# A helical minibinder against a bacterial ribbon-helix-helix protein

A single valine, set in a helix among mostly polar and charged neighbours, marked the binding site on this bacterial ribbon-helix-helix domain-containing protein. Every structure and binding outcome described here was computed rather than measured.

Target sequence: MSKTIERVQTGIRIEKRLLKVLKGLAEHLDMSVGDLIEGIALHSFENQPPFSKETLAKIEQLKSVYDLELSAQDSHTFKEPDGGGDL

Starting minibinder, 91 residues: SKEKGERFKRLLFRKWVKRHSEQAKEAGLSYEEFVKKKAKEKSFKTLDILIELVKTFLKMKTGFSEKERKLQKKLLKIFEKARAEKEAAAQ

Folding the sequences together gives this model.
């Protein structure tokens, strides 16, 4: 049974390599980036892992291809080159 | 499935080559020169993942052209050399 929802379009700024990994993963899973982000967020809210071991391995390959070495420990502490502050 | 796994590998390799080609052009380097330079900058973990990934491409019996297979063999040599040099420098 599907639920009715409303979606809005909004702009966000995301680290460039992270976005490439998200786009590659969404394509692999045959879903939109929006669907993927919603799924990750909902799983995180319920403290449930969103990805199988097989999908995590593909994420590691995507991260390596796109040079994404940032980890969860790095979140909200990033610096931008044009005078961005810590988040 | 085997089909989905091979599709992922094909897409991943082609996106990777496209990205490196664009970056090499921006840097004014040949493709090979660019990849060698970037390989020296990669961590042990990243090199290990990329080496194994290229090995999985080479094990596929179909899905890649001979030109792509030649490039995969070259990439493997470049990453293995970079990994060995990084290990030697760490001793």
């Amino acid at each position: 049974m599907s639920k009715t929802i409303e979606r809005v379009q909004t702009g966000i700024r995301i680290e460039k390599r992270l976005l490439k990994v998200l786009k590659g993963l969404a394509e692999h899973l045959d879903m939109s980036v929006g669907d993927l982000i919603e799924g990750i967020a909902l799983h995180s809210f319920e403290n449930q892992p969103p990805f199988s071991k097989e999908t995590l391995a593909k994420i590691e390959q995507l991260k390596s291809v796109y040079d994404l070495e940032l980890s969860a420990q790095d979140s909200h502490t990033f610096k931008e080159p044009d005078g961005g502050g810590d988040l | 499935s085997k089909e989905k796994g091979e599709r992922f590998k094909r897409l991943l390799f082609r996106k990777w080559v496209k990205r490196h080609s664009e970056q090499a052009k921006e840097a004014g380097l040949s493709y090979e020169e660019f990849v060698k330079k970037k390989a020296k900058e990669k961590s042990f973990k990243t090199l290990d993942i990329l080496i194994e990934l290229v090995k999985t491409f080479l094990k596929m019996k179909t899905g890649f052209s001979e030109k792509e297979r030649k490039l995969q063999k070259k990439l493997l040599k470049i990453f293995e050399k970079a990994r060995a040099e990084k290990e030697a420098a760490a001793q």

That valine, target V65, lay against binder L12 and W16 from helix 1 and L50 from helix 3. Binder F8 rested on target H28, K58 and L62, while binder I49 and L53 covered target Q61. Around them, binder R7, K15, K42 and K45 formed salt bridges with target D30, E27, D67 and E60, respectively. Each design was compared with the baseline, the best sequence up to that point.

## K4A and L53R

In the K4A/L53R variant, the predicted interaction with the target was greatly weakened. Binder K4 had rested on target H28, and L53 on target Q61. The variant could not be placed reliably, so its contacts were unknown. A charge at 53 may have suited the packing poorly, but the shortening of K4 could also have contributed.

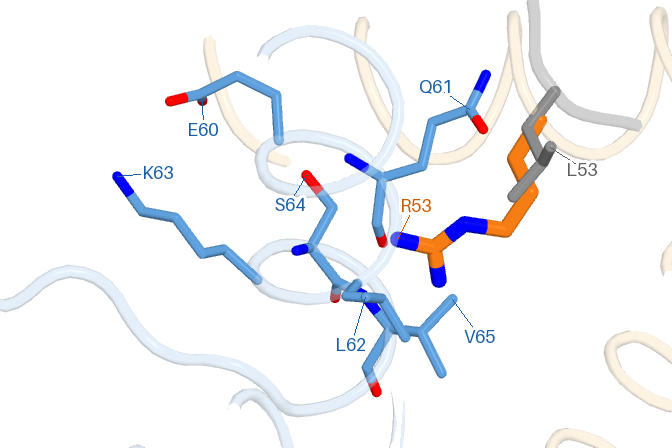
L53R laid onto the earlier design's pose near target Q61 and V65, with the old side chain gray, the new one orange and target residues blue. In every panel, a dashed line is a polar contact in that particular model; a bond that most other predictions lack is treated as absent in the text.

## W16K

The computed binding call for W16K was a large loss. The helix 1 tryptophan had covered target V65, and with lysine no dependable binding geometry emerged. A flexible, charged chain was probably a poor substitute for a broad ring against the valine's methyl groups.

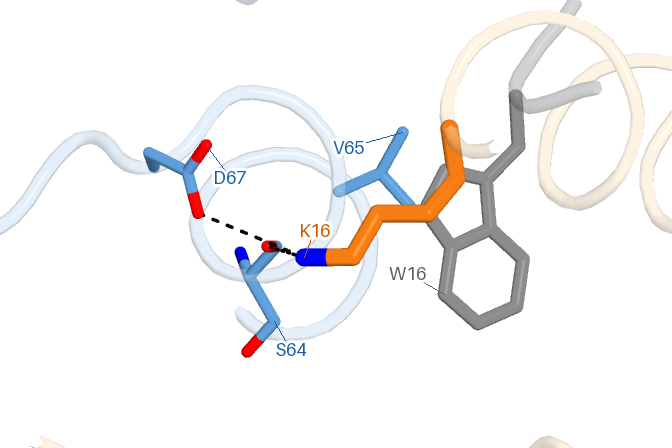
Binder W16K beside target S64, V65 and D67.

## L12Y and W16M

The modelled grip of the L12Y/W16M variant loosened sharply. Both helix 1 residues that had met target V65 were replaced, and the new arrangement was uncertain. Tyrosine may have crowded position 12 while methionine removed the flat surface at 16, although this design did not separate the two effects.

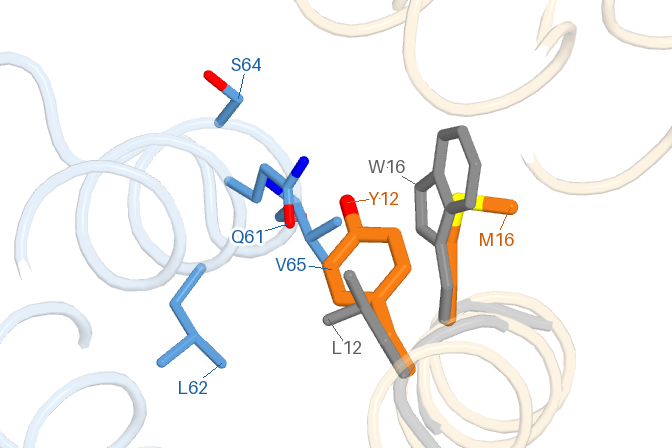
Binder L12Y and W16M laid onto the earlier design's pose, with target Q61, L62, S64 and V65.

## L11V and L12A

With L11V and L12A, the predicted interaction was much weaker. Binder L11 had only grazed target E27, whereas L12 had sat against target V65. No trustworthy complex was obtained. Trimming L12 to a methyl group plausibly left a gap, and valine, which favors helices less than leucine does, may have added to the cost.

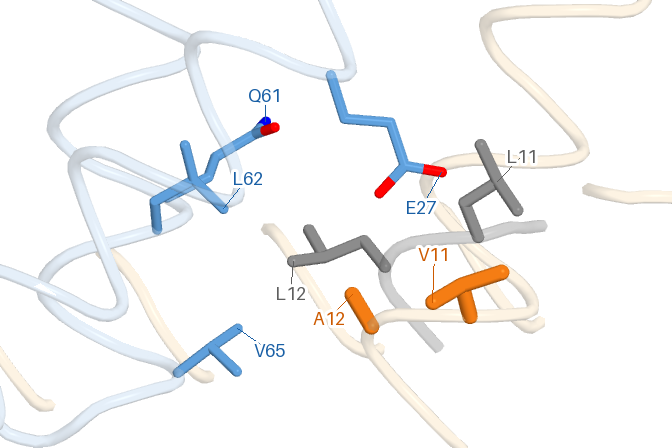
Binder L11V and L12A near target E27, Q61, L62 and V65.

## I49H and L53D

For I49H with L53D, the prediction was a large loss of binding. On helix 3, I49 had contacted target Q61 and S64, and L53 had shared Q61. The variant's position on the target was unresolved. Even polar residues offer carbon surfaces for packing, and histidine and aspartate may have covered these less well than the aliphatic pair.

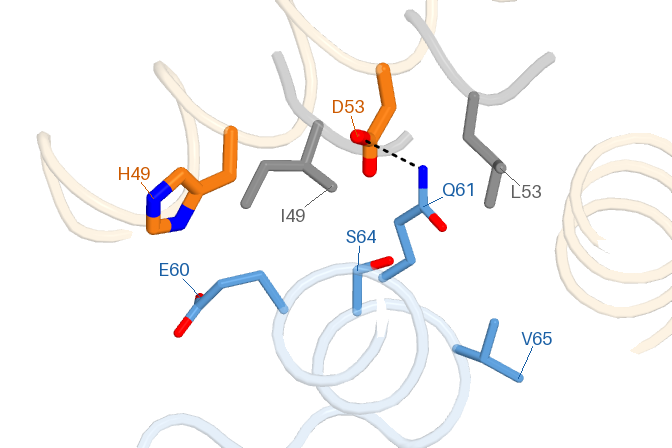
Binder I49H and L53D facing target E60, Q61, S64 and V65.

## W16V and L50Y

The predicted grip of the W16V/L50Y variant loosened. Binder W16 and L50 had approached target V65 from different helices, with L50 also meeting target S64. The model was too uncertain to assign new contacts, but adding a ring at 50 while removing one at 16 was evidently not an even exchange.

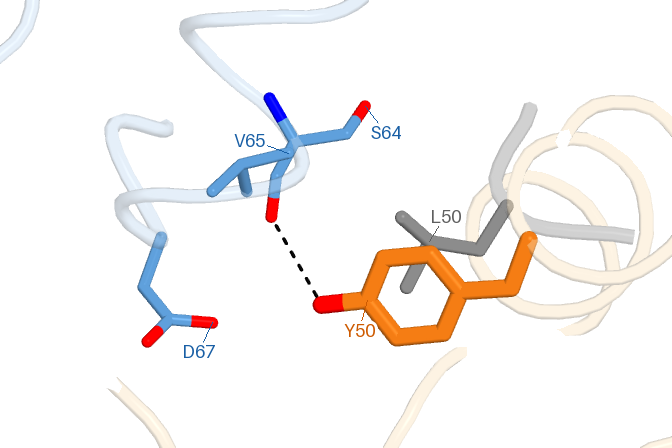
Binder L50Y beside target S64, V65 and D67.

## K42Y and T56I

In the K42Y/T56I variant, the computed interaction was roughly preserved, and the baseline stood. Loop residue 42 traded its salt bridge with target D67 for a glancing touch. On helix 3, I56 brushed target Q61, where threonine had made no steady contact. Binder K15 also lost its bridge to target E27, and T46 and I49 left target S64. The contacts did not explain why these losses cost so little.

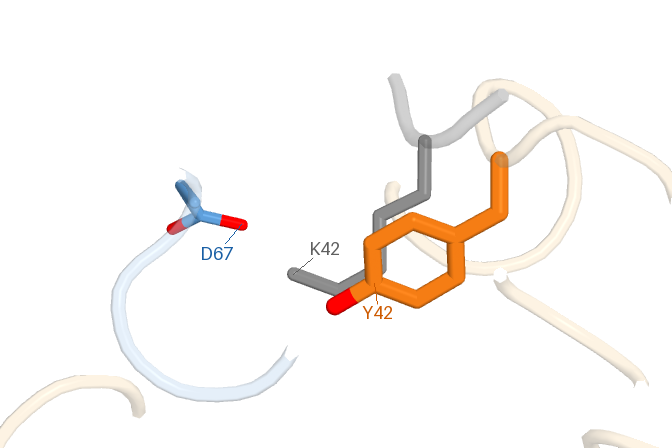
Binder K42Y next to target D67.

## R19K

The predicted binding call for R19K was essentially no change. On helix 1, arginine had leaned on target Y66. Lysine kept that contact and added a hydrogen bond to the backbone of target V65 and a salt bridge with D67. Binder L11 also gained packing on target E27, and L12 on target Q61 and L62. Despite the richer contacts, the mutation was not retained.

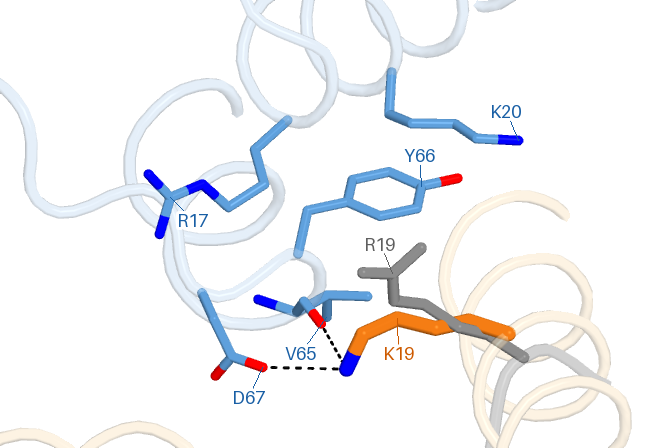
Binder R19K among target R17, K20, V65, Y66 and D67.

## R19S

The modelled grip of the R19S variant tightened, and it became the baseline. Serine still touched target Y66, and binder L11 and L12 gained the same packing as with lysine, so that packing alone could not explain the improvement. One possibility is that removing a long, positive side chain helped near target R17 and K20.

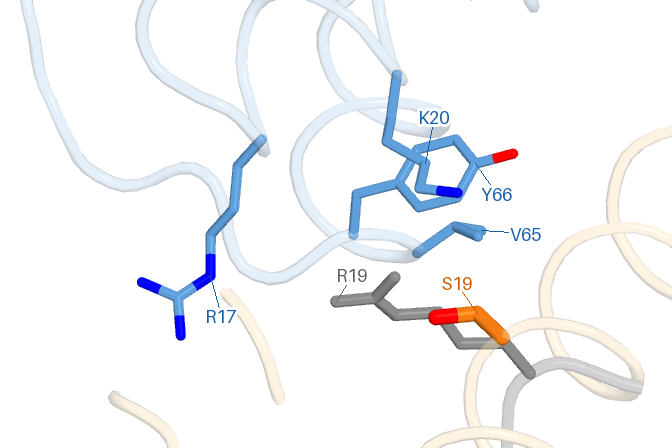
Binder R19S among target R17, K20, V65 and Y66.

## I49M and L53F

In the I49M/L53F variant, the predicted interaction was severely weakened. The original helix 3 pair had covered target Q61, and the replacements yielded no reliable bound structure. Both new residues were hydrophobic, suggesting that shape mattered as well as nonpolar character at one or both positions.

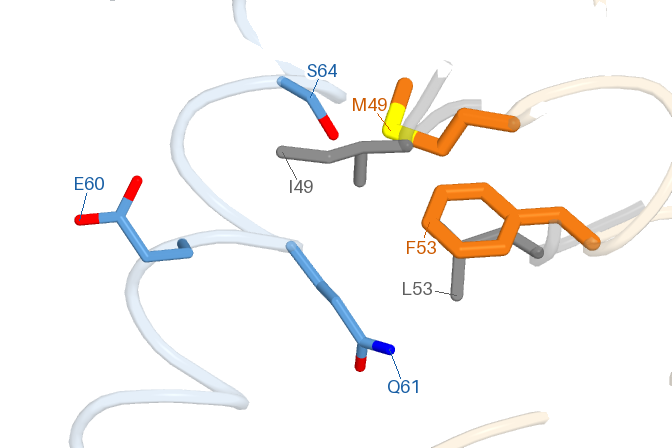
Binder I49M and L53F facing target E60, Q61 and S64.

## S43Y

The computed call for S43Y was a loss of binding. The loop serine had scarcely reached target E69, whereas tyrosine lay against it. Meanwhile, the salt bridge from binder K45 to target E60 disappeared. The bulky ring may have gained its peripheral contact at the expense of the neighbouring helix's fit.

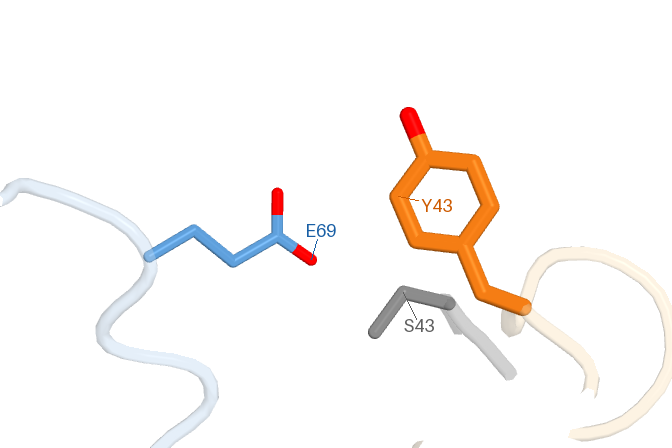
Binder S43Y next to target E69.

## H20R and L53Y

With H20R and L53Y, the predicted grip loosened greatly. H20 on helix 1 had skimmed target V65 and D67, and L53 had rested on target Q61. Arginine could in principle pair with D67, but no credible placement was found to support this, and neither mutation could be blamed alone.

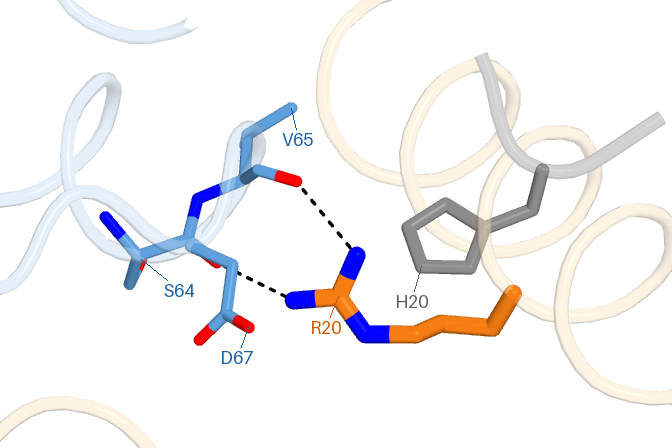
Binder H20R near target S64, V65 and D67.

## G5E and K15G

In the G5E/K15G variant, the predicted interaction was strengthened, and both helix 1 mutations joined R19S in the baseline. G5 had made no steady contact, whereas E5 formed a salt bridge with target K58. Position 15 gave up its bridge to target E27 and most of its contact with Y66. Binder L11 gained target H28 and L50 gained target V65, while I49 and L53 lost their packing. The new charge pair, the extra room beside Y66, or both may have accounted for the gain.

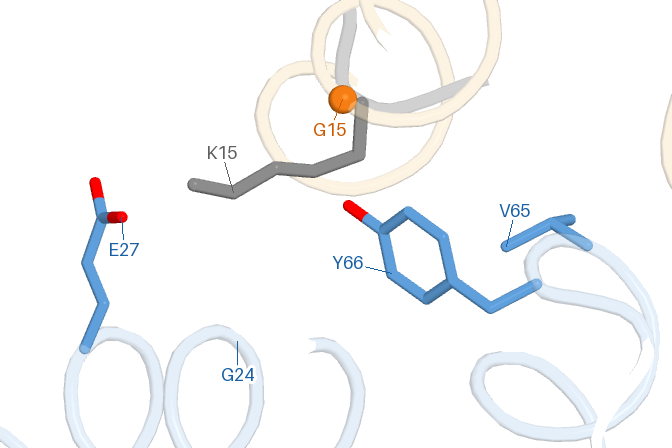
Binder K15G with target G24, E27, V65 and Y66.

## K4S and W16Y

The computed binding call for K4S with W16Y was a gain, and both were carried forward. Serine largely withdrew from target H28, while tyrosine maintained the packing on target V65, consistent with a preference for an aromatic ring there. Binder H20 gained a hydrogen bond to target D67, and T46 and I49 regained target S64 and Q61, respectively. The bridge from binder R7 to target D30 was lost, as were the recent L11 and L50 contacts. The binder appeared to have settled differently, though neither mutation was tested alone.

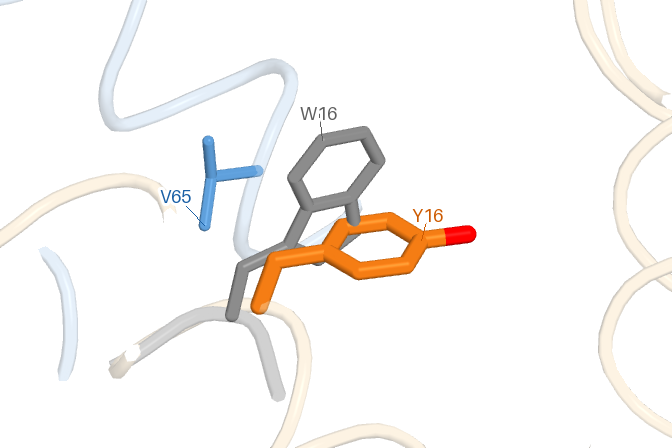
Binder W16Y against target V65.

## L12H and I49Y

The modelled grip of the L12H/I49Y variant slackened drastically. Binder L12 had nestled among target Q61, L62 and V65, and I49 had lain on target Q61 and S64. The new contacts could not be established. Rigid rings bearing polar groups probably fitted one or both sites poorly.

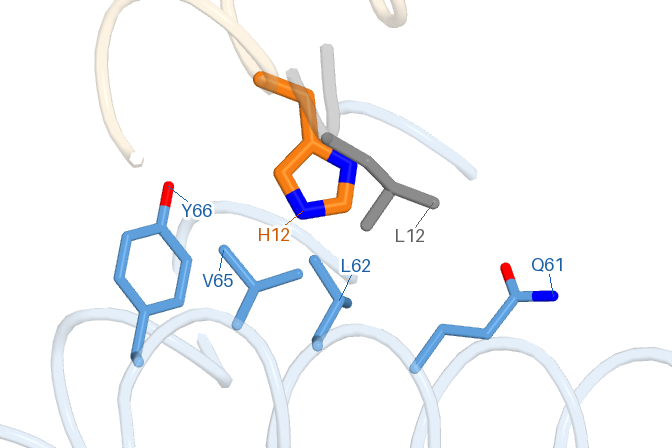
Binder L12H among target Q61, L62, V65 and Y66.

## L12Y

With L12Y alone, the predicted interaction was greatly weakened. Tyrosine retained leucine's contacts with target Q61, L62 and V65 and added a hydrogen bond to Q61. Binder R7 gained a bridge to target E27, and E5 no longer sat close to the like charge of target E54. These apparently favorable changes did not explain the result, though the larger ring may have strained a space suited to leucine.

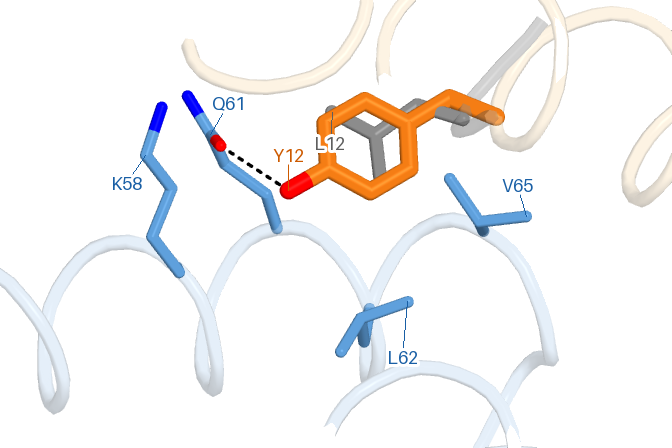
Binder L12Y among target K58, Q61, L62 and V65.

## G15N

The predicted call for G15N was a large loss of binding. Glycine had only brushed target V65 and Y66. Asparagine pressed against Y66 and hydrogen-bonded to it, and binder K38 gained a bridge to target D67. Again the contacts offered no clear cause. Since glycine had also been part of the earlier gain over lysine, leaving space here may have been preferable to filling it.

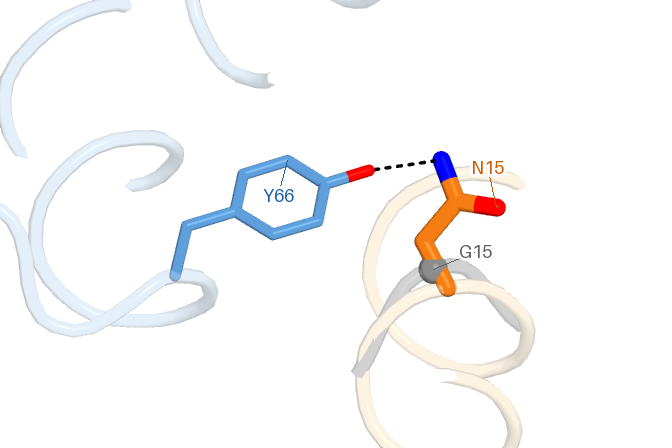
Binder G15N next to target Y66.

## L11I and L53Y

The computed grip of the L11I/L53Y variant loosened sharply. Position 11 extended its contact from target E27 to G24 and H28, and position 53 reached target V65 as well as Q61. Binder R7 gained hydrogen bonds to the backbone of target E27 and H28, but H20 lost its bond to target D67 and K45 its bridge to target E60. The broader packing may have displaced these polar pairs, with either mutation responsible.

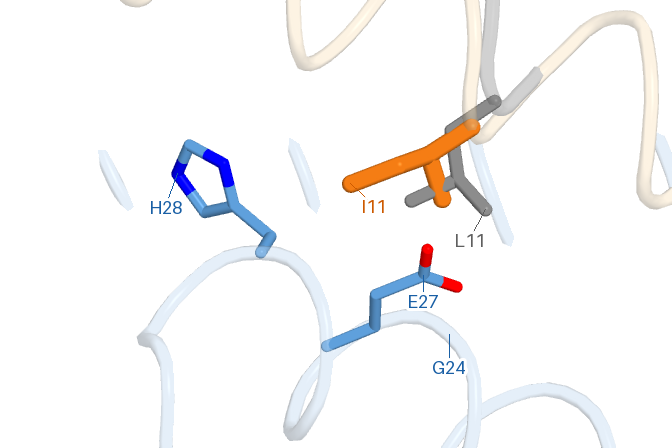
Binder L11I facing target G24, E27 and H28.

## L11R and A89K

In the L11R/A89K variant, the predicted interaction was about preserved, and neither mutation was kept. Arginine maintained the packing on target E27, added a salt bridge to it and reached G24. Position 89, on helix 4, had no steady target contact before or after. Binder Q23 gained a hydrogen bond to target D67, and K42 a bridge to target E69. Such pairs compete with water, which may explain the lack of net benefit.

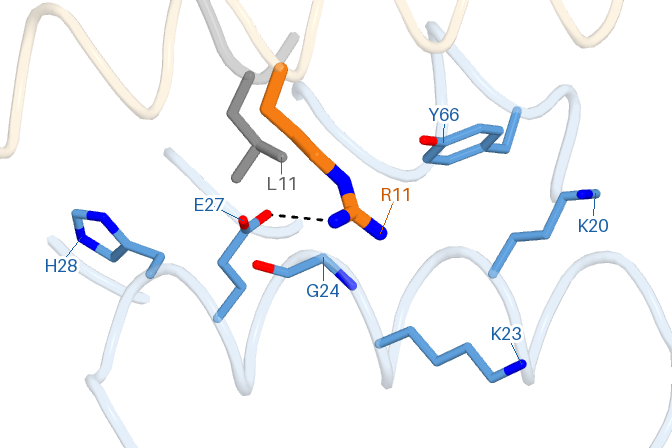
Binder L11R near target K23, G24, E27 and H28.

## The final design: K4S, G5E, K15G, W16Y and R19S

Sequence of the best design: SKESEERFKRLLFRGYVKSHSEQAKEAGLSYEEFVKKKAKEKSFKTLDILIELVKTFLKMKTGFSEKERKLQKKLLKIFEKARAEKEAAAQ

This design ranked far above the start in predicted binding, and its interface was modelled with confidence. Helix 1 spanned the target from E27 and H28 to V65, Y66 and D67, while helix 3 lay along target E60, Q61 and S64. Like charges remained close between binder E5 and target E54, and between binder K38 and target R17.

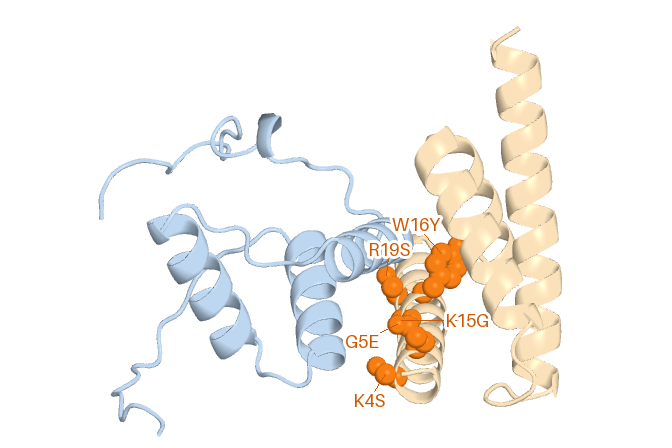
The whole final complex, with the target pale blue, the binder pale orange and side chains that differ from the start as orange spheres.

## What this target wants from a binder

The predictions favored closely fitted packing around target V65, with leucine at binder position 12 and an aromatic ring at 16. Single mutations supported both preferences, since tyrosine at 12 and lysine at 16 were each very costly. Binder F8 spanned target H28, K58 and L62 but was never varied. On helix 3, the favored designs kept aliphatic I49, L50 and L53 against target Q61 and S64. Every design that altered them fared worse, although each carried a second mutation.

Near target Y66, the predictions favored small residues, glycine at binder position 15 and serine at 19. Glutamate at 5, facing target K58, and serine at 4 each belonged to a favorable pair, without separate evidence of their worth. The changes to avoid were charge or ill-fitting bulk in the packed centre, loss of the ring at 16, asparagine at 15 and tyrosine at loop position 43. Additional hydrogen bonds and salt bridges were, by themselves, a poor guide to stronger predicted binding.